The target is a cyclic nucleotide-binding domain-containing protein from Leptolyngbyales, a group of cyanobacteria. The site spans a helix, several strands and nearby loops, and the binder is a 125-residue nanobody, with each chain numbered sequentially.

Target sequence: MSQGVYKGPFILGILSESDICWLREVGTIEEIPAGTVLIEGGKPLTSFYIILGGRLSVSVQEPEPHEVTQISVGEVLGEMSFVDTTPPLATVTAIDDCLVLSVSHYKLASKFQQDTGFAYRFYRAIALFLSSRLRRTTAQLGYGGTHE

Starting nanobody: QVQLVESGGGSVQAGGSLRLSCAASGSTSKLKAYGWFRQAPGKEREGVAALNRLFEVTYYANSVKGRFTVSLDNAKNTVYLQMNSLKPEDTALYYCAASDSKGLYGLDPEGYNYWGQGTQVTVSA

Predicted starting complex, target first:
Amino acid sequence: MSQGVYKGPFILGILSESDICWLREVGTIEEIPAGTVLIEGGKPLTSFYIILGGRLSVSVQEPEPHEVTQISVGEVLGEMSFVDTTPPLATVTAIDDCLVLSVSHYKLASKFQQDTGFAYRFYRAIALFLSSRLRRTTAQLGYGGTHE
Amino acid sequence: QVQLVESGGGSVQAGGSLRLSCAASGSTSKLKAYGWFRQAPGKEREGVAALNRLFEVTYYANSVKGRFTVSLDNAKNTVYLQMNSLKPEDTALYYCAASDSKGLYGLDPEGYNYWGQGTQVTVSA
């Protein structure tokens, strides 16, 4: 991983170059114009996305429509629906013209059966990503600004 | 070791074109991305265009989209910046940069760990 400010996904840091090449080969790179809804909350999602460029807004409808966060290059979408097979709760809309790599959940599952090393690295990357999210959320419960 | 040498800079009137070249030498097989950056007097260095080899994607600053094209000749280890419809605002010192990281850096200069010396582009009104 490069020194200084790293803005790519830490998932890419765990995956090998051959893993990344496989994702590129089986996935589809899609251009997503600004304003386009990439993921609609409540609708089934069968794709995993890696954000290659641009920014997207993540919003929910309850209790009222509002933006929860923004995501950008190197972040991923569809990981939780892949893990637990539930529809996403949030809607994801492009803020800028975006570029995404779309990979079908089916192709990922098939690859896992054929290549346990890839499966280990991929799930470890997701686990670390989710762990990082959880630590940030836990820090916000009154532990923000704690030393270390 | 990687060395990057830019060429093709110069002076041109607004509306003109220039093609910058950046020849990479040394341990070039490890390079995953190339970028063009520029710095005008009194301004911060900014990303202009970049190319990632692993994902096969290109990035452009909004100010140059549709006018500039980045490309790579793998056989010659040379990256190009075709600059069309040049404007006085494009006047700057242009740097070639490269990265050996698997990360996605787009136009962020901090992701690039090899740099050329720069080539001057001057666009007169």
């Amino acid at each position: 991983m490069s020194q200084g400010v790293y803005k790519g996904p830490f998932i890419l840091g765990i995956l090998s170059e051959s893993d990344i090449c496989w994702l590129r080969e089986v996935g589809t790179i899609e251009e997503i114009p600004a304003g386009t809804v990439l993921i609609e909350g409540g609708k089934p999602l069968t794709s995993f996305y890696i954000i290659l460029g641009g920014r997207l807004s993540v919003s929910v409808q309850e209790p009222e429509p509002h933006e929860v966060t923004q995501i950008s290059v190197g972040e991923v979408l569809g990981e939780m629906s892949f893990v637990d097979t539930t529809p996403p709760l949030a809607t994801v809309t492009a803020i800028d013209d975006c570029l995404v790599l779309s990979v079908s959940h089916y192709k990922l599952a098939s690859k896992f059966q054929q290549d346990t090393g890839f499966a280990y690295r991929f799930y470890r990357a997701i686990a670390l990503f989710l762990s990082s999210r959880l630590r940030r959320t836990t820090a916000q419960l009154g532990y923000g600004g704690t030393h270390e | 070791q990687v060395q990057l040498v830019e060429s093709g800079g110069g002076s041109v009137q607004a509306g003109g074109s220039l093609r910058l070249s950046c020849a990479a030498s040394g341990s070039t097989s490890k390079l995953k991305a190339y970028g063009w950056f520029r710095q005008a007097p009194g301004k911060e260095r900014e990303g202009v265009a970049a190319l990632n080899r692993l994902f096969e994607v290109t990035y452009y600053a909004n100010s140059v989209k549709g006018r500039f094209t980045v490309s790579l000749d793998n056989a010659k280890n040379t990256v190009y910046l075709q600059m069309n419809s040049l404007k006085p605002e494009d006047t700057a010192l242009y740097y070639c940069a490269a990265s050996d990281s698997k990360g996605l850096y787009g136009l962020d200069p901090e992701g690039y760990n090899y740099w050329g010396q720069g080539t001057q582009v001057t666009v007169s009104a």

At the start, the nanobody's CDR2 and CDR3 loops cover the target's hydrophobic Leu12, Ile20, Leu52, Leu99 and Leu101. Binder Lys32 and Glu56 form salt bridges with target Glu17 and Arg24, respectively. All structures and binding outcomes here are computer predictions, not measurements. Each step makes one or more replacements in the parent, the best design so far.

## Step 1: L54P and L104E

Together, L54P and L104E seem to diminish predicted affinity sharply. In the parent, Leu54 in CDR2 rests on target Ile20, and Leu104 in CDR3 on target Leu12 and Leu52. The variant cannot be placed reliably and is dropped. Proline may distort CDR2, and glutamate would bring charge to a greasy surface, but their effects cannot be separated.

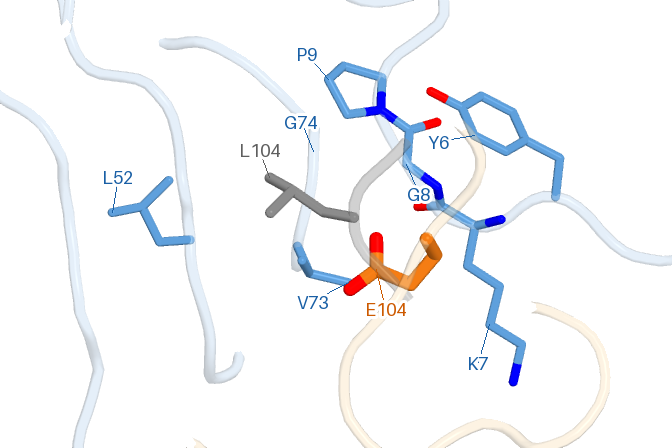
L104E laid onto the parent's pose near target Tyr6, Leu52 and Val73, with the old side chain gray, the new one orange and target residues blue. Each close-up shows one of several predicted models, with close polar atoms joined by dashes; the discussion ignores those that don't recur across predictions.

## Step 2: K102R

With K102R, the modelled association with the target seems to hold. Lys102 in CDR3 hydrogen-bonds to the backbone of target Leu15 and lies against Glu17 and Ile20. Arginine trades that packing for a second backbone bond, to target Gly13. The exchange looks even, and lysine stays.

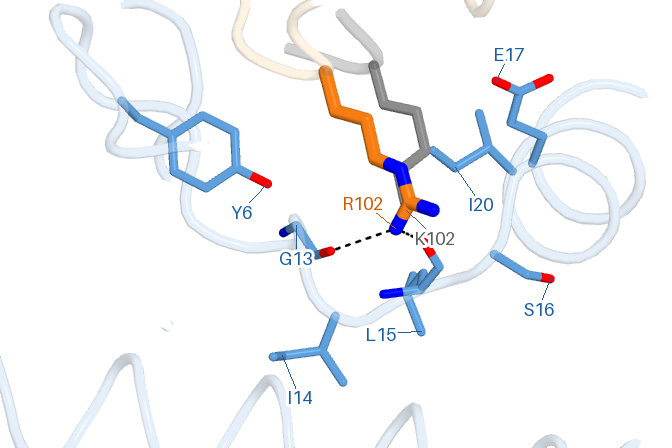
K102R beside target Gly13, Leu15, Glu17 and Ile20.

## Step 3: F55T

As a result of F55T, predicted affinity decreases steeply. Phe55 in CDR2 nestles among target Leu12, Ile20, Leu52 and Leu101, whereas the threonine variant finds no convincing pose. A small, polar side chain probably cannot fill this hydrophobic patch.

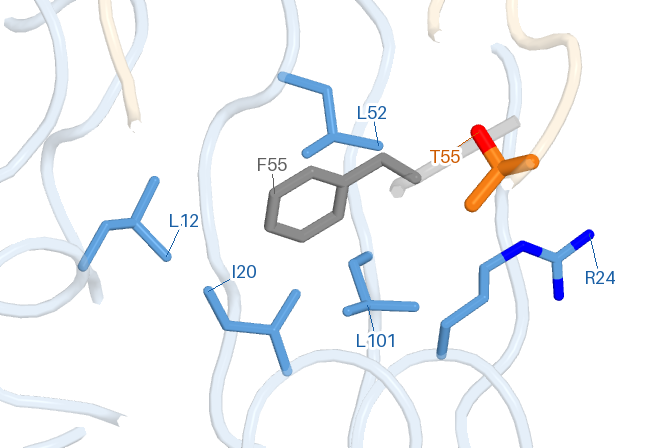
F55T laid onto the parent's pose, with target Leu12, Ile20, Leu52 and Leu101.

## Step 4: F55D

With F55D in place, computed binding falls a long way. The same ring is lost, and again no dependable pose emerges. Burying aspartate among the target's leucines would be costly, and nearby target Arg24 apparently cannot compensate. The parent keeps Phe55.

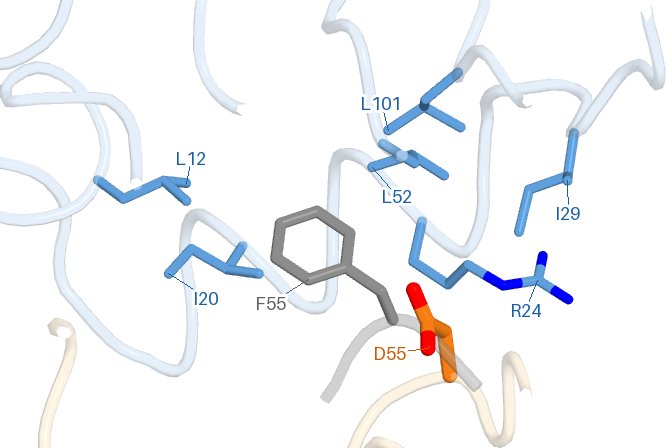
F55D laid onto the parent's pose, with target Ile20, Arg24, Leu52 and Leu101.

## Step 5: G103A and G111P

G103A and G111P render the binder neither stronger nor weaker in predicted binding. In CDR3, Gly103 only grazes target Tyr6, while alanine leans on target Phe10. Binder position 111 makes no lasting contact either way. The pair is not carried forward.

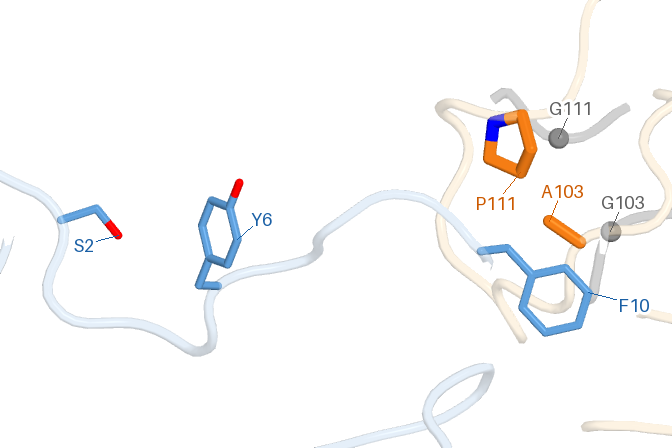
G103A and G111P, with target Ser2, Tyr6 and Phe10.

## Step 6: E110P

E110P seems to enhance predicted affinity. Glu110 in CDR3 merely brushes target Gln3 and Val5, and proline has no stable contact. The pose shifts, and binder Phe55 and Leu104 both lose target Leu12. These contacts don't explain the gain, though proline may restrict the loop to a useful shape. This variant becomes the parent.

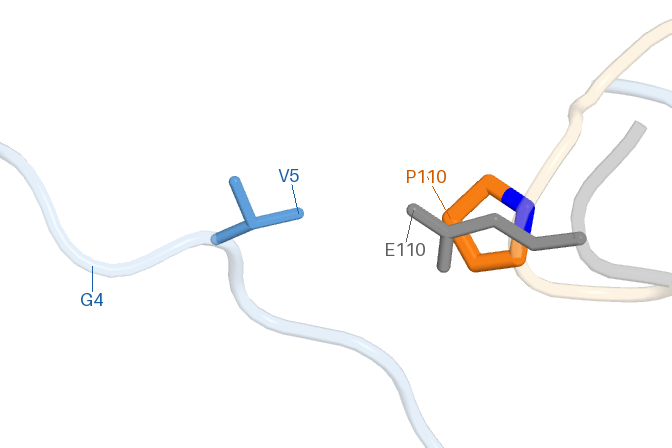
E110P near target Gly4 and Val5.

## Step 7: L104I

With L104I, the predicted association seems unchanged. In the new parent, Leu104 sits against target Gly74, while isoleucine meets target Leu52 and Val73. Binder Val57 gains target Ile29 and Leu99, and binder Tyr59 loses Val73. One hydrophobic side chain apparently serves about as well as the other, so leucine stays.

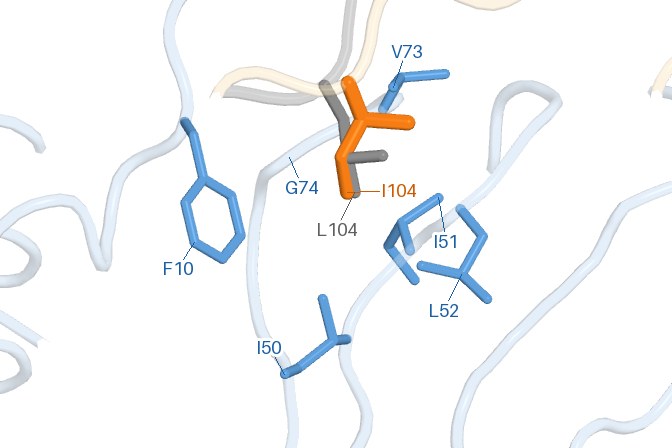
L104I among target Phe10, Leu52, Val73 and Gly74.

## Step 8: Y59P

As a result of Y59P, computed affinity decreases. Tyr59 in CDR2 hydrogen-bonds to the backbone of target Leu52 and presses against Leu52 and Val73. Proline scarcely reaches Leu52, and binder Lys102 loses target Ile20.

New contacts appear, binder Val57 with target Leu99 and a salt bridge from binder Lys65 to target Asp97, but they do not make up the difference. Proline may be too short here or may disturb the backbone, and it is discarded.

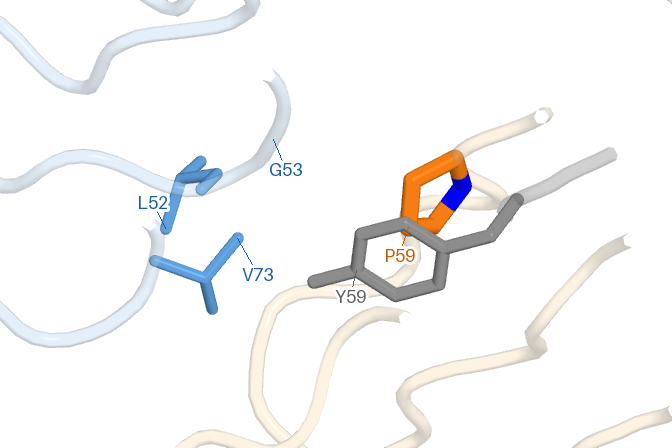
Y59P beside target Leu52, Gly53 and Val73.

## Step 9: G103V

With G103V in place, modelled binding stays level. Binder Gly103 skims target Phe10, while valine reaches target Leu12. Binder Phe55 and Leu104 regain Leu12 too, and Leu104 adds target Leu52. However, the salt bridge between binder Asp108 and target Lys7 disappears, perhaps cancelling the extra packing. The parent stands.

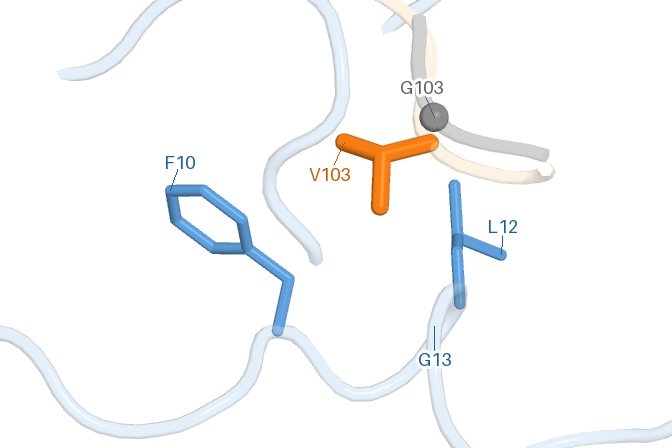
G103V near target Phe10, Leu12 and Gly13.

## Step 10: L54V

L54V renders the nanobody a weaker binder in the prediction. Binder Leu54 lies along Glu17 and Ile20 of the target helix, and its backbone hydrogen-bonds to target Arg24. Valine keeps only that bond.

Binder Lys32 and Glu56 also lose their packing against the helix, although binder Val57 and Leu104 pick up target Leu99 and Phe10. Valine, one carbon shorter, probably lacks the reach, so leucine is retained.

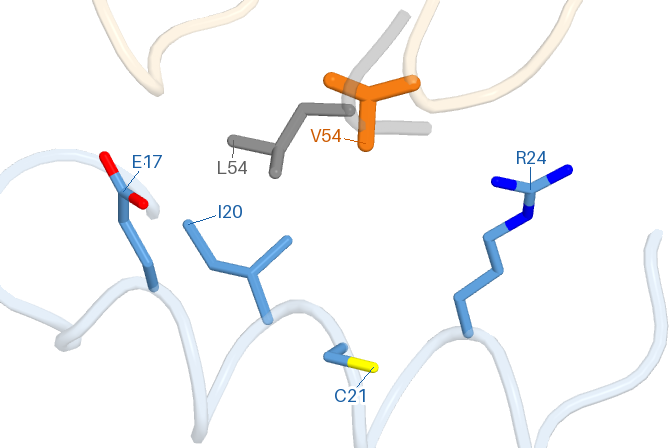
L54V facing target Glu17, Ile20, Cys21 and Arg24.

## Step 11: L54Y and F55W

L54Y with F55W seems to diminish computed affinity greatly. The parent's Leu54 and Phe55 together cover target Glu17, Ile20 and Leu52, but the variant has no trustworthy pose and is set aside. Two larger side chains may overcrowd the site, though either alone could be responsible.

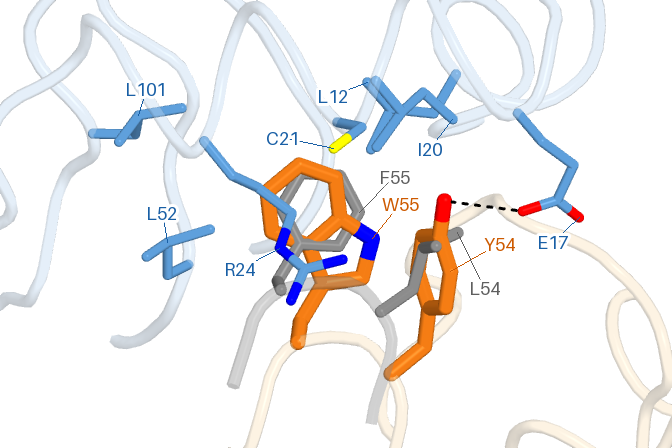
L54Y and F55W laid onto the parent's pose, with target Glu17, Ile20, Arg24 and Leu52.

## Step 12: Y59M

With Y59M, the predicted association seems to hold. Methionine gives up tyrosine's backbone hydrogen bond and its contacts with target Leu52 and Val73, settling on target Gly53. Binder Phe55 and Leu104 gain target Leu12, and binder Val57 gains target Ile29. Tyrosine stays, but its hydrogen bond looks dispensable, which suggests that proline's cost in step 8 had another source.

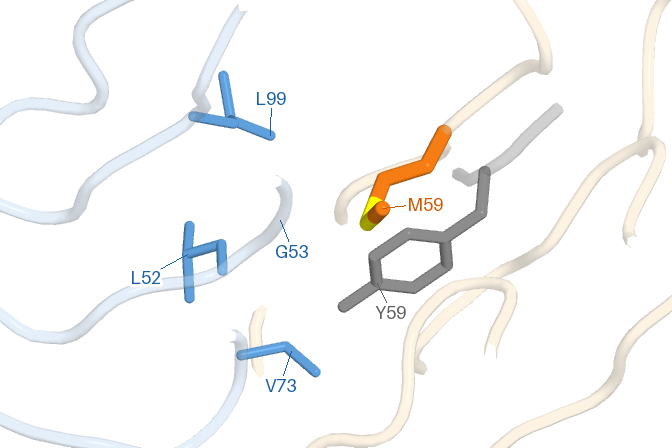
Y59M beside target Leu52, Gly53, Val73 and Leu99.

## Step 13: K32Y

As a result of K32Y, predicted affinity increases. Lys32 in CDR1 both lies against target Glu17 and pairs with its charge. Tyrosine keeps the packing without the salt bridge, and binder Leu104 gains target Leu52. Exposed salt bridges often contribute little, so a broad, less flexible ring may serve better. The replacement joins the parent.

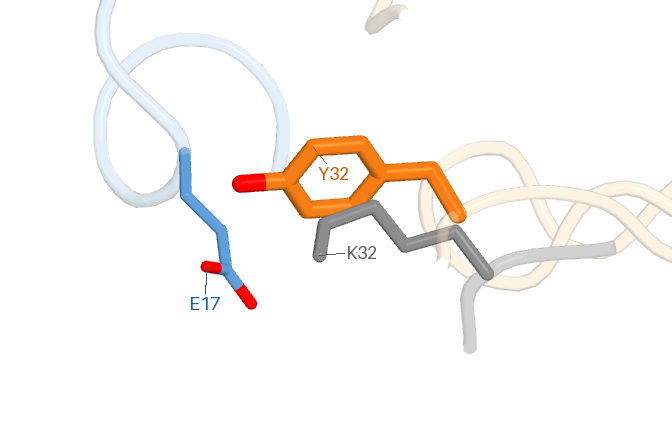
K32Y next to target Glu17.

## Step 14: L104P and G106E

With L104P and G106E in place, modelled binding rises. Binder Leu104 contacts target Leu12, Leu52 and Gly74. Proline releases Leu12, keeps the other two and adds target Phe10 and Val73.

Binder Gly106 hardly meets Val73, whereas glutamate lies across target Gly53 and Val73 and hydrogen-bonds to the backbone of Gly54. CDR3 seems to fit these target loops more closely, although neither replacement can be credited alone. Both are carried forward.

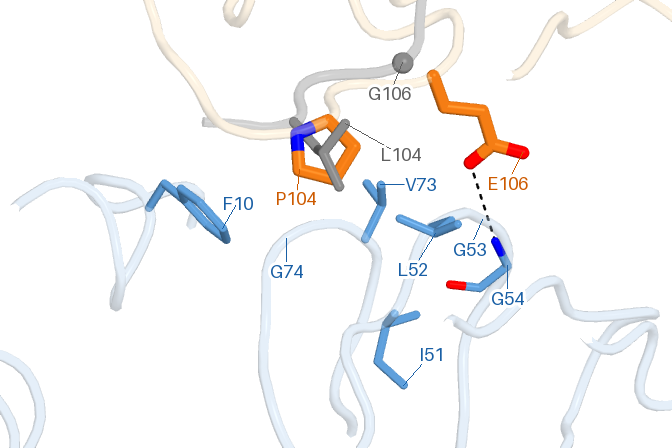
L104P and G106E with target Phe10, Leu52, Gly53, Gly54, Val73 and Gly74.

## Step 15: G103A

G103A leaves the binder's predicted potency about where it was. Alanine turns glycine's glancing contact with target Phe10 into firm packing, and binder Lys102 also reaches Phe10. As before, extra contact at binder position 103 brings no clear benefit, and glycine stays.

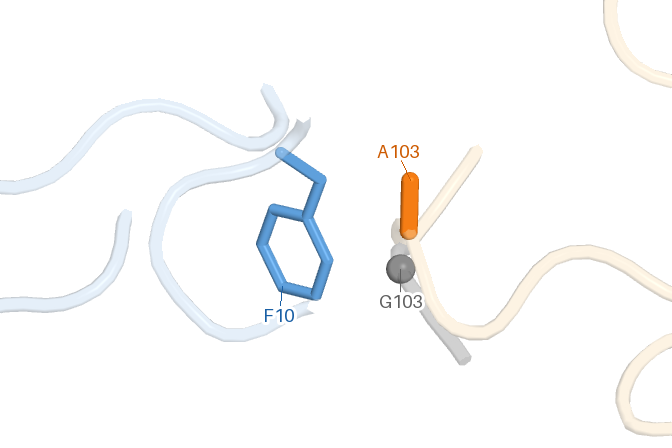
G103A beside target Phe10.

## The final design

The best design comes from step 14 and carries K32Y, L104P, G106E and E110P. It is predicted to bind far better than the starting nanobody, with a confidently modelled interface.

Final sequence: QVQLVESGGGSVQAGGSLRLSCAASGSTSKLYAYGWFRQAPGKEREGVAALNRLFEVTYYANSVKGRFTVSLDNAKNTVYLQMNSLKPEDTALYYCAASDSKGPYELDPPGYNYWGQGTQVTVSA

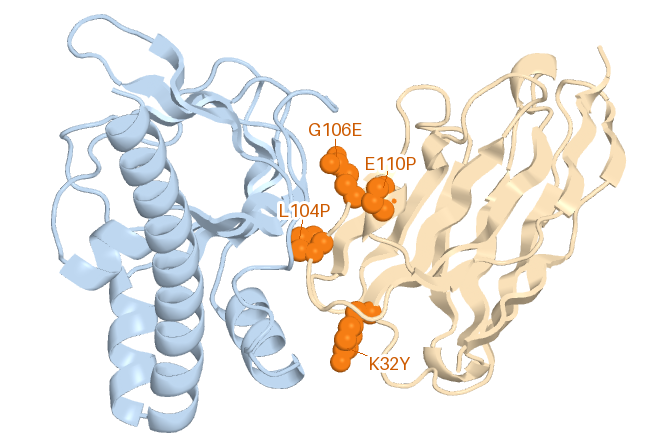
The final complex, with the target pale blue, the binder pale orange and side chains that differ from the start as orange spheres.

## What this target wants

The predictions favor a closely fitted hydrophobic center. Binder Phe55 covers target Phe10, Ile20, Leu52 and Leu101, while binder Leu54 reaches the helix and binder Val57 meets target Leu99. Binder position 59 accepts tyrosine or methionine, and position 32 does better with tyrosine than lysine against target Glu17.

In CDR3, they favor compact Pro104 together with Glu106, which reaches the target backbone, plus Pro110, which helps without steady contact. Lysine or arginine at binder position 102 supplies further hydrogen bonds to the backbone. Around this center, binder Arg53, Glu56 and Asp108 form salt bridges with target Glu17, Arg24 and Lys7, respectively, though no step replaces them.

On the binder, the predictions disfavor small polar or acidic residues at 55, the shorter valine at 54 and proline at 59. They also weigh against enlarging 54 and 55 together, or pairing Pro54 with Glu104. Added contact alone, as at 103, is no guarantee of stronger predicted binding.